Student: The site on this target includes a glycine with an arginine on either side. What protein is it, and what binds there?

Tutor: It is a molybdenum cofactor oxidoreductase dimerisation domain-containing protein from Nocardioides, possibly just one domain, and the candidate binder is an antibody Fv. All the structures and outcomes are predictions of the interface, with no experiment behind them.

Student: The target sequence is MMTDAGLPQPSGCQPLDPRVAIDTAVEAREGRMCVLRGTACVHDATVAIVEVSTDGGESWHEATLTGPNEPAGPVEWEHPWVPEAPGVHTLLARATDSRGRRHDVGRDRLRVSRA

The starting antibody, numbered sequentially along each chain, is VH: DVQLQESGPSLVKPSQTLSLTCSVTGDSITNNDWSWIRKFPGNRLEYMGYVSKNGGTEYNPSLKSRISITRDTSKNQYYLDLNSVTTEDTATYYCANGPLKYWGQGTLVTVSA VL: DIVLTQSPATLSVTPGNSVSLSCRASQSIGYGLHWYQQKSHESPRLLIKFADIRESGIPSRFSGSGSGTDFTLSINSVETEDFGMYFCQQVYEDIYTFGGGTKLEIK

Predicted structure:
Amino acid sequence: MMTDAGLPQPSGCQPLDPRVAIDTAVEAREGRMCVLRGTACVHDATVAIVEVSTDGGESWHEATLTGPNEPAGPVEWEHPWVPEAPGVHTLLARATDSRGRRHDVGRDRLRVSRA
Amino acid sequence: DVQLQESGPSLVKPSQTLSLTCSVTGDSITNNDWSWIRKFPGNRLEYMGYVSKNGGTEYNPSLKSRISITRDTSKNQYYLDLNSVTTEDTATYYCANGPLKYWGQGTLVTVSA
Amino acid sequence: DIVLTQSPATLSVTPGNSVSLSCRASQSIGYGLHWYQQKSHESPRLLIKFADIRESGIPSRFSGSGSGTDFTLSINSVETEDFGMYFCQQVYEDIYTFGGGTKLEIK
């Protein structure tokens, strides 16, 4: 949603609302590599690690941070993944910042098509 | 594959300046922060400070009046200068990247008359 | 300054047994703690980052736990190559500090 003046919102995160977000506008098929992407944004520190779970939090894997990494700005990440089953998967992502603070988990769902 | 190597004198006299070089291969020094750490006899480690990827510096307050960390991006090297040394500065000196994942092999510097 | 207190100072263990090493911070540092191993005549080796994330290439017998002020490094089934010094280090502040170390030695 644009502002009330119709101007695009600035990039970056809100001061009281650090976020880890997962981009689910991606097609996923059983047995085929899918690159999961998203952002993380924290204040007063850089993002040190983003971890991604494709199994509802049972296991976590370190994502690759891509692009700029500055406090209060969106830090992009990616994680290659080969889904092993069709159906709806719960995706989780979490960030640990450079000071060791661990931030709230981003959550979304992704349908994986049958091979 | 980042590699760091310290070089410089192994013996320095009291009141002189201890000067060390860290040579970095496998990455440009403009892509990371770069640190100096020392280990005293008796296994005590001390973080001395760093130069950031943007060229700024931060120093351990205990050393702030005596320490300078600089870099030469054209040589892919960074440097430690520690002024007015005493025998209490005898230690093994390490260079390392900002997260302290990649370390040099360390160089023993003895301060002795 | 954030003070890190490691205990015990020395830990004697028979290979094959498991051990736990303690690091206690003087203030809360979240997950901002790293663990290093340093063997004789070697530079420190990063084992665990951010309290509980194993560095790539580190054997699974090493694990970390804790947050805030109390942190533990666990080594399951200690092997002979594991003997040496272990240090914790905080990254909560820009000027890092280290614990005094735990010496792991053969019993």

Where does it sit?

Tutor: Its light chain lies across the target's loop from Arg99 to Arg102 and neighbouring strand residues, including Ala48, Ile49, Glu62 and Thr96. Each step mutates the incumbent, the best design so far, and is compared with it. Residues without a heavy-chain or light-chain label are the target's.

Student: What happens with heavy-chain isoleucine 29 to valine, in CDR-H1?

Tutor: The isoleucine has no steady target contact. The mutation is predicted to be severely damaging, leaving no reliable pose. The contacts do not explain this.

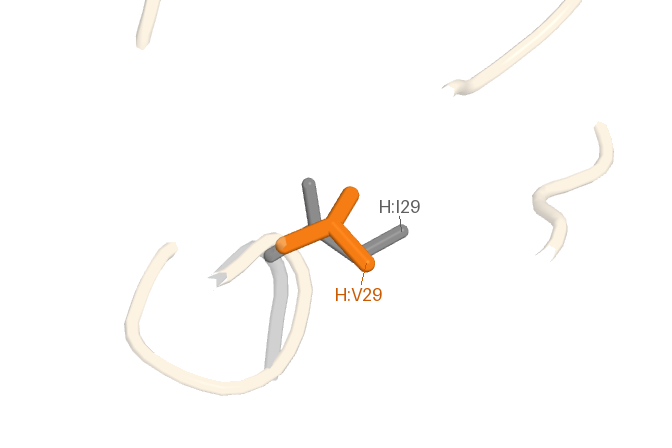
Heavy-chain isoleucine 29 to valine, overlaid on the earlier pose with no target residue near enough to draw; close-ups show old side chains gray, new ones orange and target residues blue. Dashes in these pictures mark polar contacts in a single prediction; the text counts only contacts that most of the models share.

Student: And light-chain tyrosine 92 to isoleucine, in CDR-L3?

Tutor: The tyrosine rests against Arg99, and its backbone hydrogen-bonds to that residue. The modelled interface deteriorates sharply, and the antibody cannot be placed with confidence. A branched side chain probably cannot replace a flat ring against arginine.

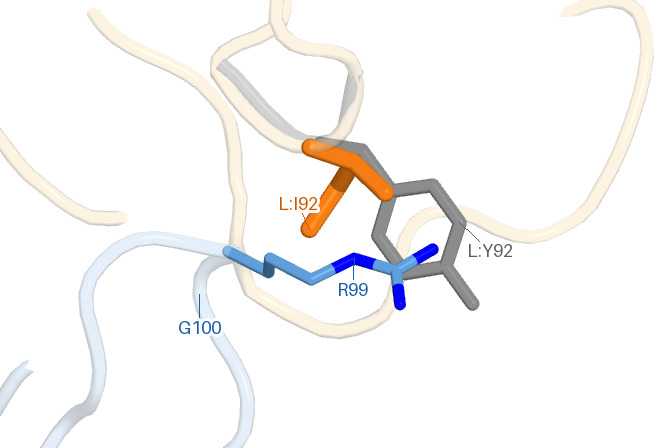
Light-chain tyrosine 92 to isoleucine, overlaid on the earlier pose, with Arg99 and Gly100.

Student: What about light-chain tyrosine 31 to aspartate, in CDR-L1?

Tutor: This tyrosine lies against Arg102 and shares a backbone-to-backbone hydrogen bond with Gly100. Its replacement is predicted to be very damaging, and no dependable pose emerges. Aspartate complements arginine's charge, but apparently cannot make up for the ring's broad surface.

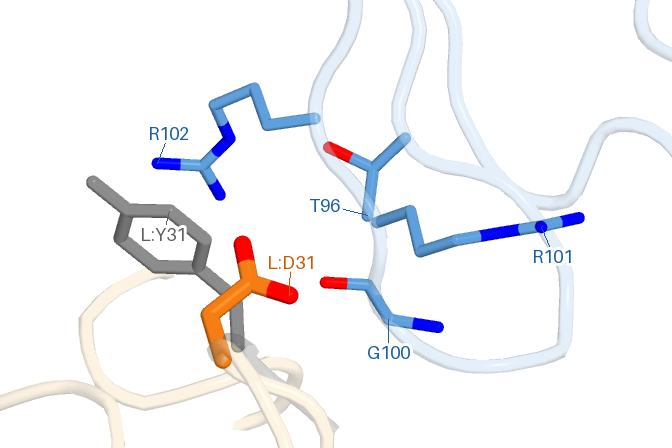
Light-chain tyrosine 31 to aspartate, overlaid on the earlier pose, with Thr96, Gly100, Arg101 and Arg102.

Student: How does light-chain phenylalanine 50 to leucine fare, in CDR-L2?

Tutor: The ring covers Ala48, Ile49, Thr96 and Gly100. With leucine the modelled interface deteriorates greatly, and the docking becomes uncertain. Leucine is also hydrophobic, so size and flatness seem to matter here.

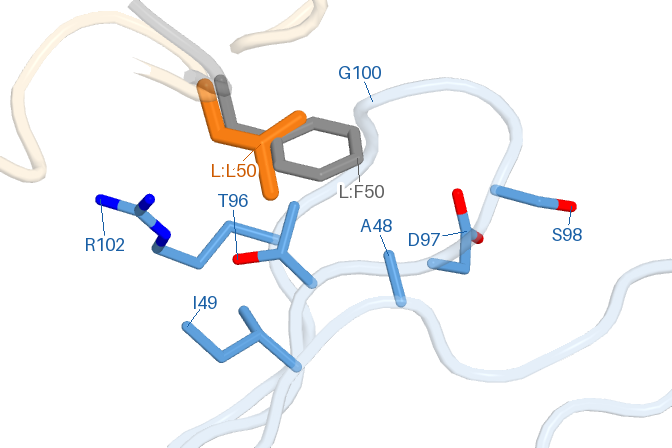
Light-chain phenylalanine 50 to leucine, with Ala48, Ile49, Thr96 and Gly100 among the residues drawn.

Student: And light-chain phenylalanine 50 to proline?

Tutor: That removes the same ring from the same patch. It is predicted to be severely damaging, again without a trustworthy pose. Proline likely covers too little surface and may also distort the loop.

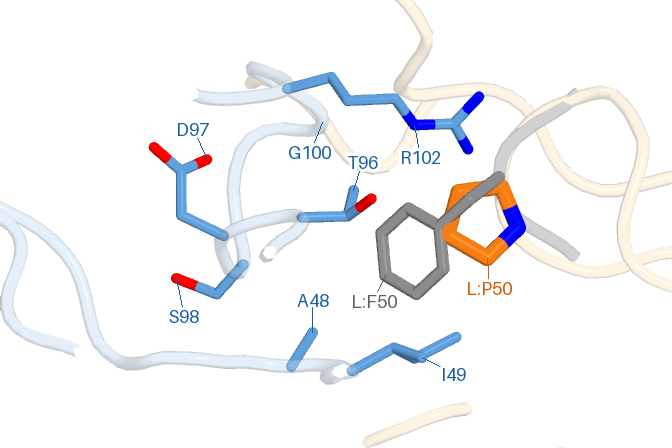
Light-chain phenylalanine 50 to proline, overlaid on the earlier pose, with Ala48, Ile49, Thr96 and Gly100 among the residues drawn.

Student: What does light-chain aspartate 52 to tyrosine do, in CDR-L2?

Tutor: The aspartate forms a salt bridge with Arg102. The modelled interface improves, and this becomes the incumbent. Tyrosine hydrogen-bonds to Glu51 and Arg102 and rests on Glu51, probably helped by its longer reach and a hydroxyl that can both donate and accept.

The pose also shifts. Heavy-chain Lys53 gains a salt bridge with Glu70, as does light-chain Asp94 with Arg99, while light-chain Lys49 lets go of Ile49 and Glu62. The benefit may therefore be partly indirect.

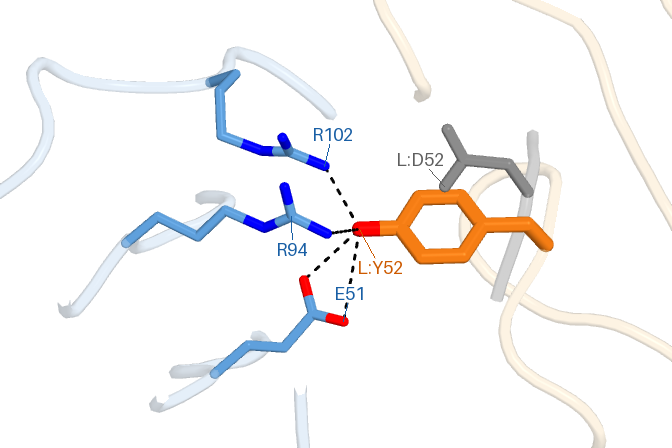
Light-chain aspartate 52 to tyrosine, with Glu51, Arg94 and Arg102.

Student: What about light-chain glutamate 93 to alanine, in CDR-L3?

Tutor: The glutamate only grazes Arg99. The mutation is predicted to be tolerated, with no real change, so the incumbent stays. Alanine makes no steady contact, suggesting that the glutamate contributes little.

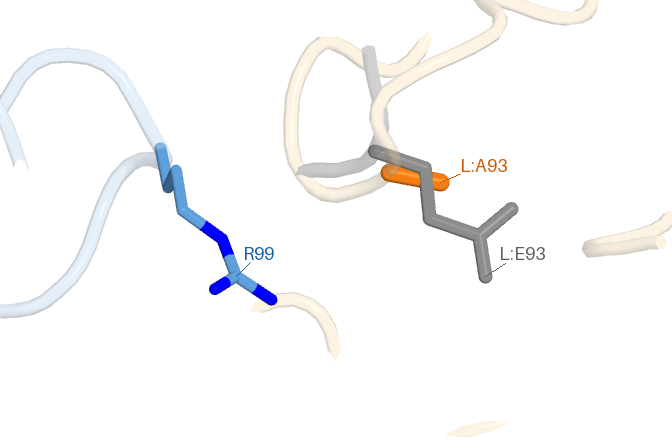
Light-chain glutamate 93 to alanine, with Arg99.

Student: And light-chain tyrosine 92 to aspartate?

Tutor: The tyrosine still has its packing and backbone hydrogen bond with Arg99. The modelled interface deteriorates drastically, with no convincing pose. Taken with the isoleucine result, this suggests that neither charge nor hydrophobicity alone replaces the ring.

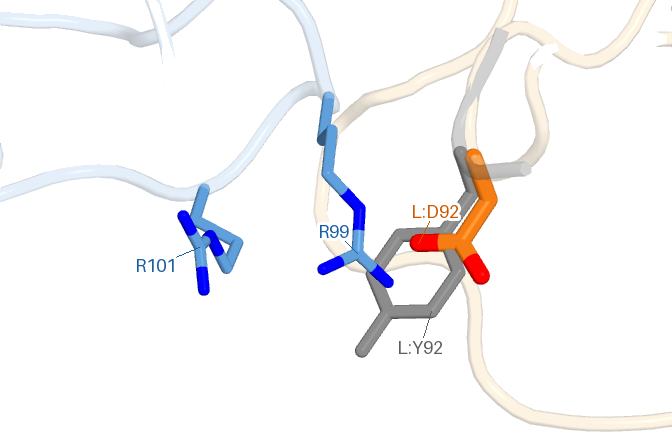
Light-chain tyrosine 92 to aspartate, with Arg99 and Arg101.

Student: How about light-chain isoleucine 29 to phenylalanine, in CDR-L1?

Tutor: The isoleucine just brushes Arg99 and Gly100. This step is predicted to be damaging. Phenylalanine touches them no more closely, and light-chain Phe50 loses a contact with Ser98, although light-chain Lys49 regains its salt bridge with Glu62. The extra bulk may unsettle neighbouring loops.

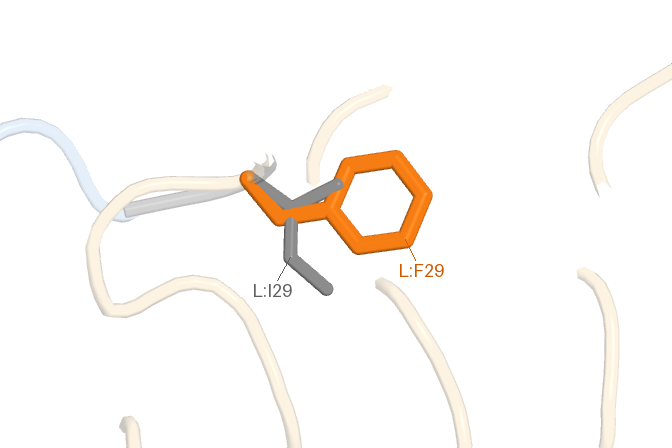
Light-chain isoleucine 29 to phenylalanine, with no target residue near enough to draw.

Student: And light-chain glutamate 93 to aspartate?

Tutor: Here the glutamate's faint contact with Arg99 is at stake. The modelled interface is about as good as before, and the incumbent stands. Aspartate has no steady contact, and light-chain Asp94 loses its salt bridge with Arg99, so that bridge seems dispensable.

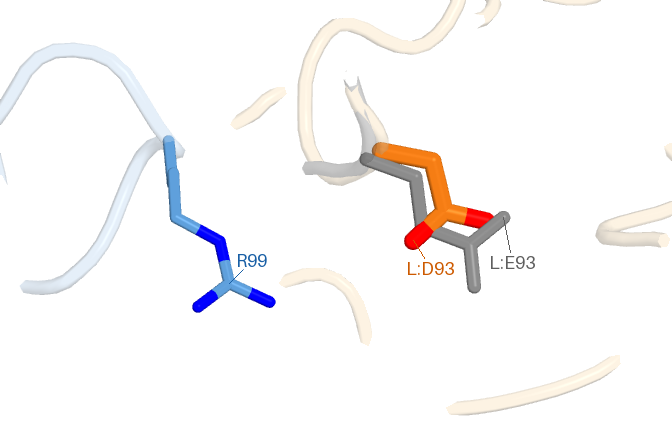
Light-chain glutamate 93 to aspartate, with Arg99.

Student: What comes of light-chain glycine 30 to arginine, in CDR-L1?

Tutor: The glycine has only a glancing contact with Gly100. The mutation is predicted to be highly damaging. The new side chain lies against Arg101, and a bulky positive group beside this arginine-rich loop is probably repelled.

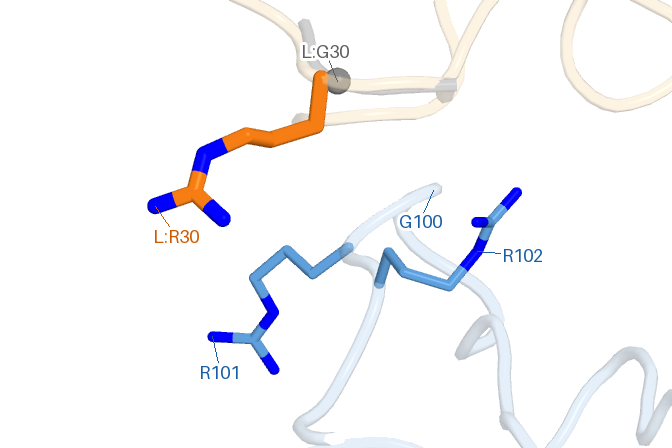
Light-chain glycine 30 to arginine, with Gly100, Arg101 and Arg102.

Student: And light-chain tyrosine 52 to leucine?

Tutor: The tyrosine hydrogen-bonds to Glu51 and Arg102 and leans on Glu51. The modelled interface deteriorates. Leucine scarcely reaches Arg102, the salt bridge from light-chain Asp94 to Arg99 goes, and the one from light-chain Lys49 to Glu62 returns. This position seems to need length and a polar tip together.

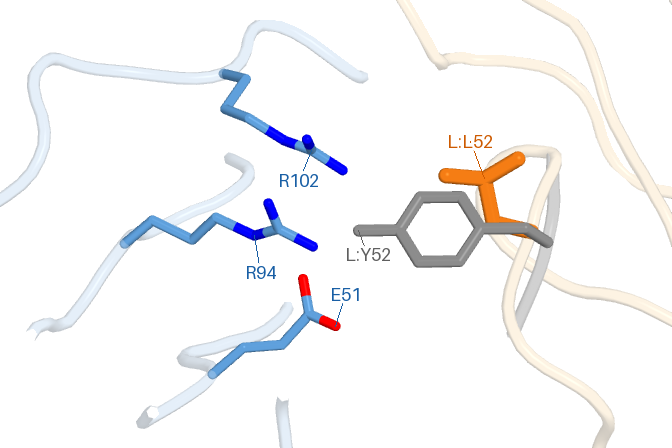
Light-chain tyrosine 52 to leucine, with Glu51, Arg94 and Arg102.

Student: What about light-chain glycine 30 to aspartate?

Tutor: Again we start from a glycine that hardly touches Gly100. This mutation is predicted to be advantageous and is carried forward. Aspartate settles against Arg101 and hydrogen-bonds to the backbone of Arg102. A short acid likely suits the positive surroundings, even without a salt bridge.

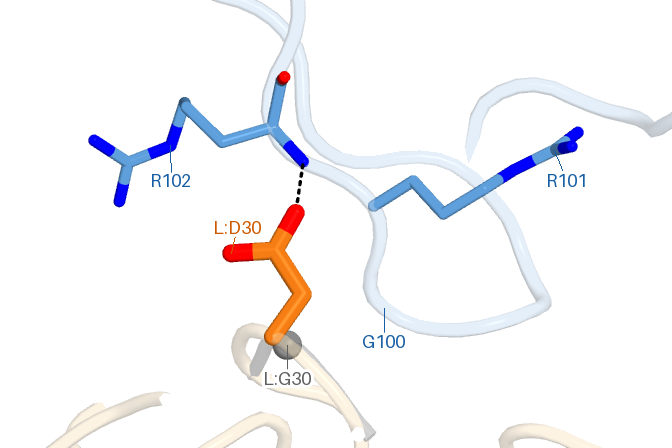
Light-chain glycine 30 to aspartate, with Gly100, Arg101 and Arg102.

Student: How does heavy-chain glutamate 58 to glutamine fare, in CDR-H2?

Tutor: The glutamate makes no lasting contact with the target. Removing its charge is predicted to be tolerated, with no clear gain, so the incumbent is kept. Glutamine makes none either, which probably explains the indifference.

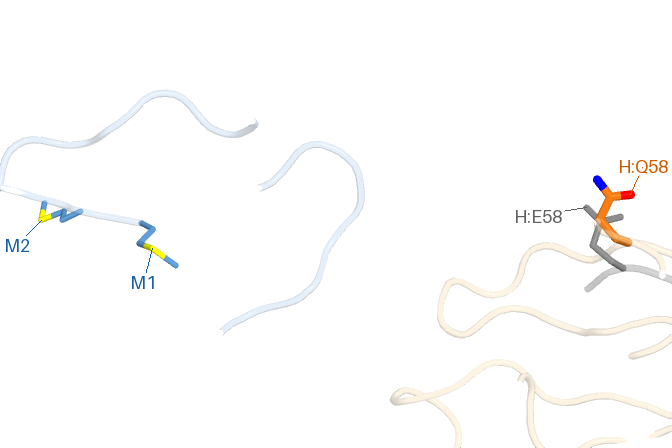
Heavy-chain glutamate 58 to glutamine, with Met1 and Met2.

Student: And light-chain valine 91 to aspartate, in CDR-L3?

Tutor: The valine lightly touches Ser98 and Arg99. The modelled interface deteriorates severely, and no reliable pose remains. Perhaps this spot is too enclosed for a charge, or needs valine's branched shape.

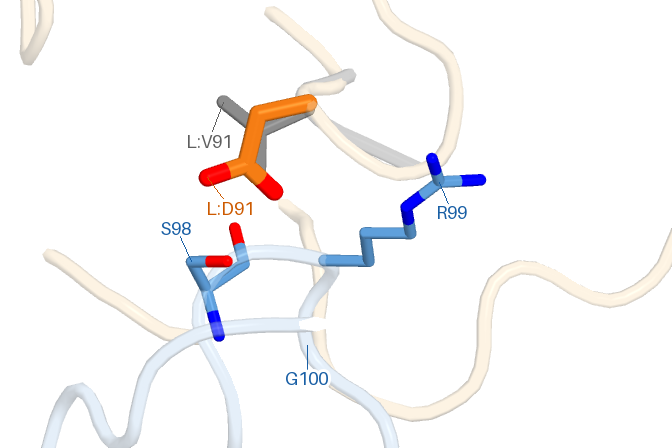
Light-chain valine 91 to aspartate, overlaid on the earlier pose, with Ser98, Arg99 and Gly100.

Student: What about light-chain valine 91 to threonine?

Tutor: From the same light contact with Ser98 and Arg99, the modelled interface improves, giving a new incumbent. Threonine rests on Arg99 and hydrogen-bonds to its backbone, and light-chain Tyr92 gains a backbone-to-backbone bond with Arg99. Keeping valine's shape while adding an uncharged hydroxyl is the likely advantage.

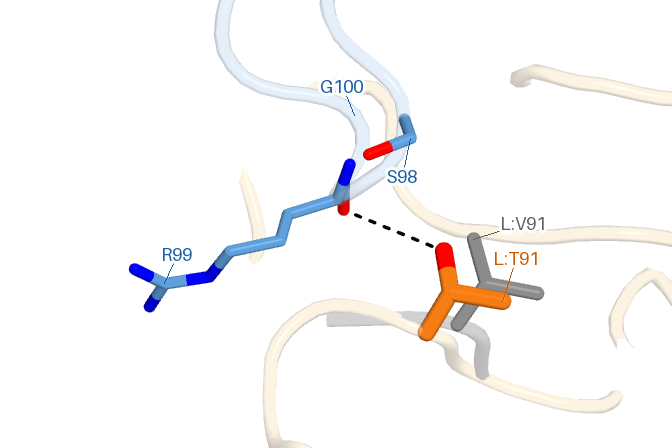
Light-chain valine 91 to threonine, with Ser98, Arg99 and Gly100.

Student: And light-chain aspartate 30 to threonine?

Tutor: The aspartate now lies against Arg101 and Arg102 and hydrogen-bonds to the latter's backbone. The swap is predicted to be damaging. Threonine still rests on Arg101 and bonds to the backbones of Gly100 and Arg101, while light-chain Thr91 gains a bond to the Ser98 backbone. These apparently do not make up for losing the negative charge and the hold on Arg102.

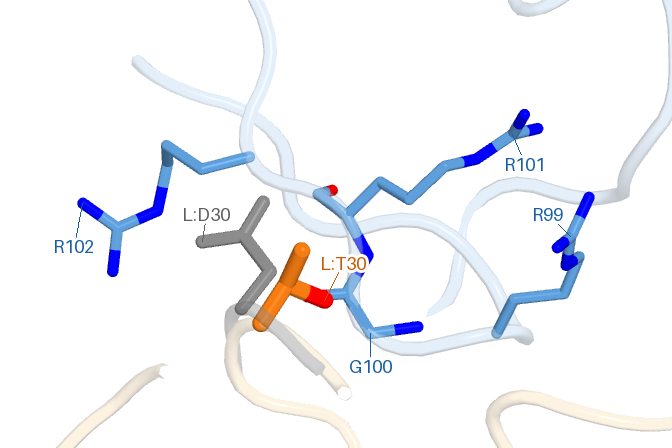
Light-chain aspartate 30 to threonine, with Arg99, Gly100, Arg101 and Arg102.

Student: What happens with light-chain phenylalanine 50 to isoleucine?

Tutor: In the incumbent, the ring spans Ala48, Ile49, Thr96, Ser98 and Gly100. The modelled interface deteriorates sharply. Isoleucine keeps those contacts except Ser98, but the pose shifts. Light-chain Tyr52 loses a hydrogen bond to Arg94, and light-chain Tyr92 loses its backbone-to-backbone bond with Arg99. In exchange, light-chain Tyr31 packs against Gly100 and light-chain Asp94 forms a salt bridge with Arg99. The ring probably sets the angle at which the other contacts meet.

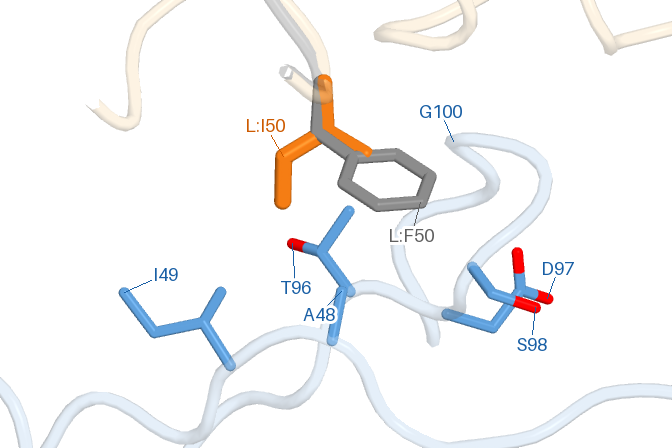
Light-chain phenylalanine 50 to isoleucine, with the old binder overlaid on the new pose and Ala48, Ile49, Thr96, Asp97, Ser98 and Gly100 drawn.

Student: Which design comes out best overall?

Tutor: The one with three light-chain mutations: aspartate 52 to tyrosine, glycine 30 to aspartate and valine 91 to threonine. Its modelled interface is confident and far better than the starting one.

Its sequence is VH: DVQLQESGPSLVKPSQTLSLTCSVTGDSITNNDWSWIRKFPGNRLEYMGYVSKNGGTEYNPSLKSRISITRDTSKNQYYLDLNSVTTEDTATYYCANGPLKYWGQGTLVTVSA VL: DIVLTQSPATLSVTPGNSVSLSCRASQSIDYGLHWYQQKSHESPRLLIKFAYIRESGIPSRFSGSGSGTDFTLSINSVETEDFGMYFCQQTYEDIYTFGGGTKLEIK

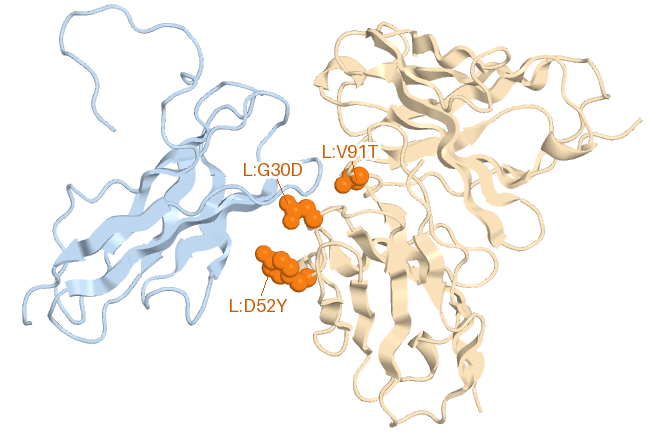
The final complex, with the target pale blue, the binder pale orange and side chains that differ from the start as orange spheres.

Student: So what does this target want from a binder?

Tutor: The predictions favor aromatic rings at three light-chain positions: Phe50 over the patch around Ala48, Ile49 and Thr96, Tyr31 against Arg102, and Tyr92 beside Arg99 and Arg101. Light-chain Tyr52 adds a long side chain with a polar tip, reaching Glu51, Arg94 and Arg102.

They also favor hydrogen bonds to the backbone of the arginine-rich loop, with a short acid at light-chain 30 and a small, branched, uncharged polar residue at light-chain 91. Heavy-chain Lys53 supplies a salt bridge with Glu70, though no step tests it. Light-chain 93 and heavy-chain 58 accept the changes tried.

The predictions disfavor replacing those rings with aliphatic or acidic side chains, putting arginine at light-chain 30, enlarging light-chain Ile29 or trimming heavy-chain Ile29. Nor do they reward an acid simply for being near arginines: aspartate is predicted to be advantageous at light-chain 30, but severely damaging at light-chain 31, 91 and 92.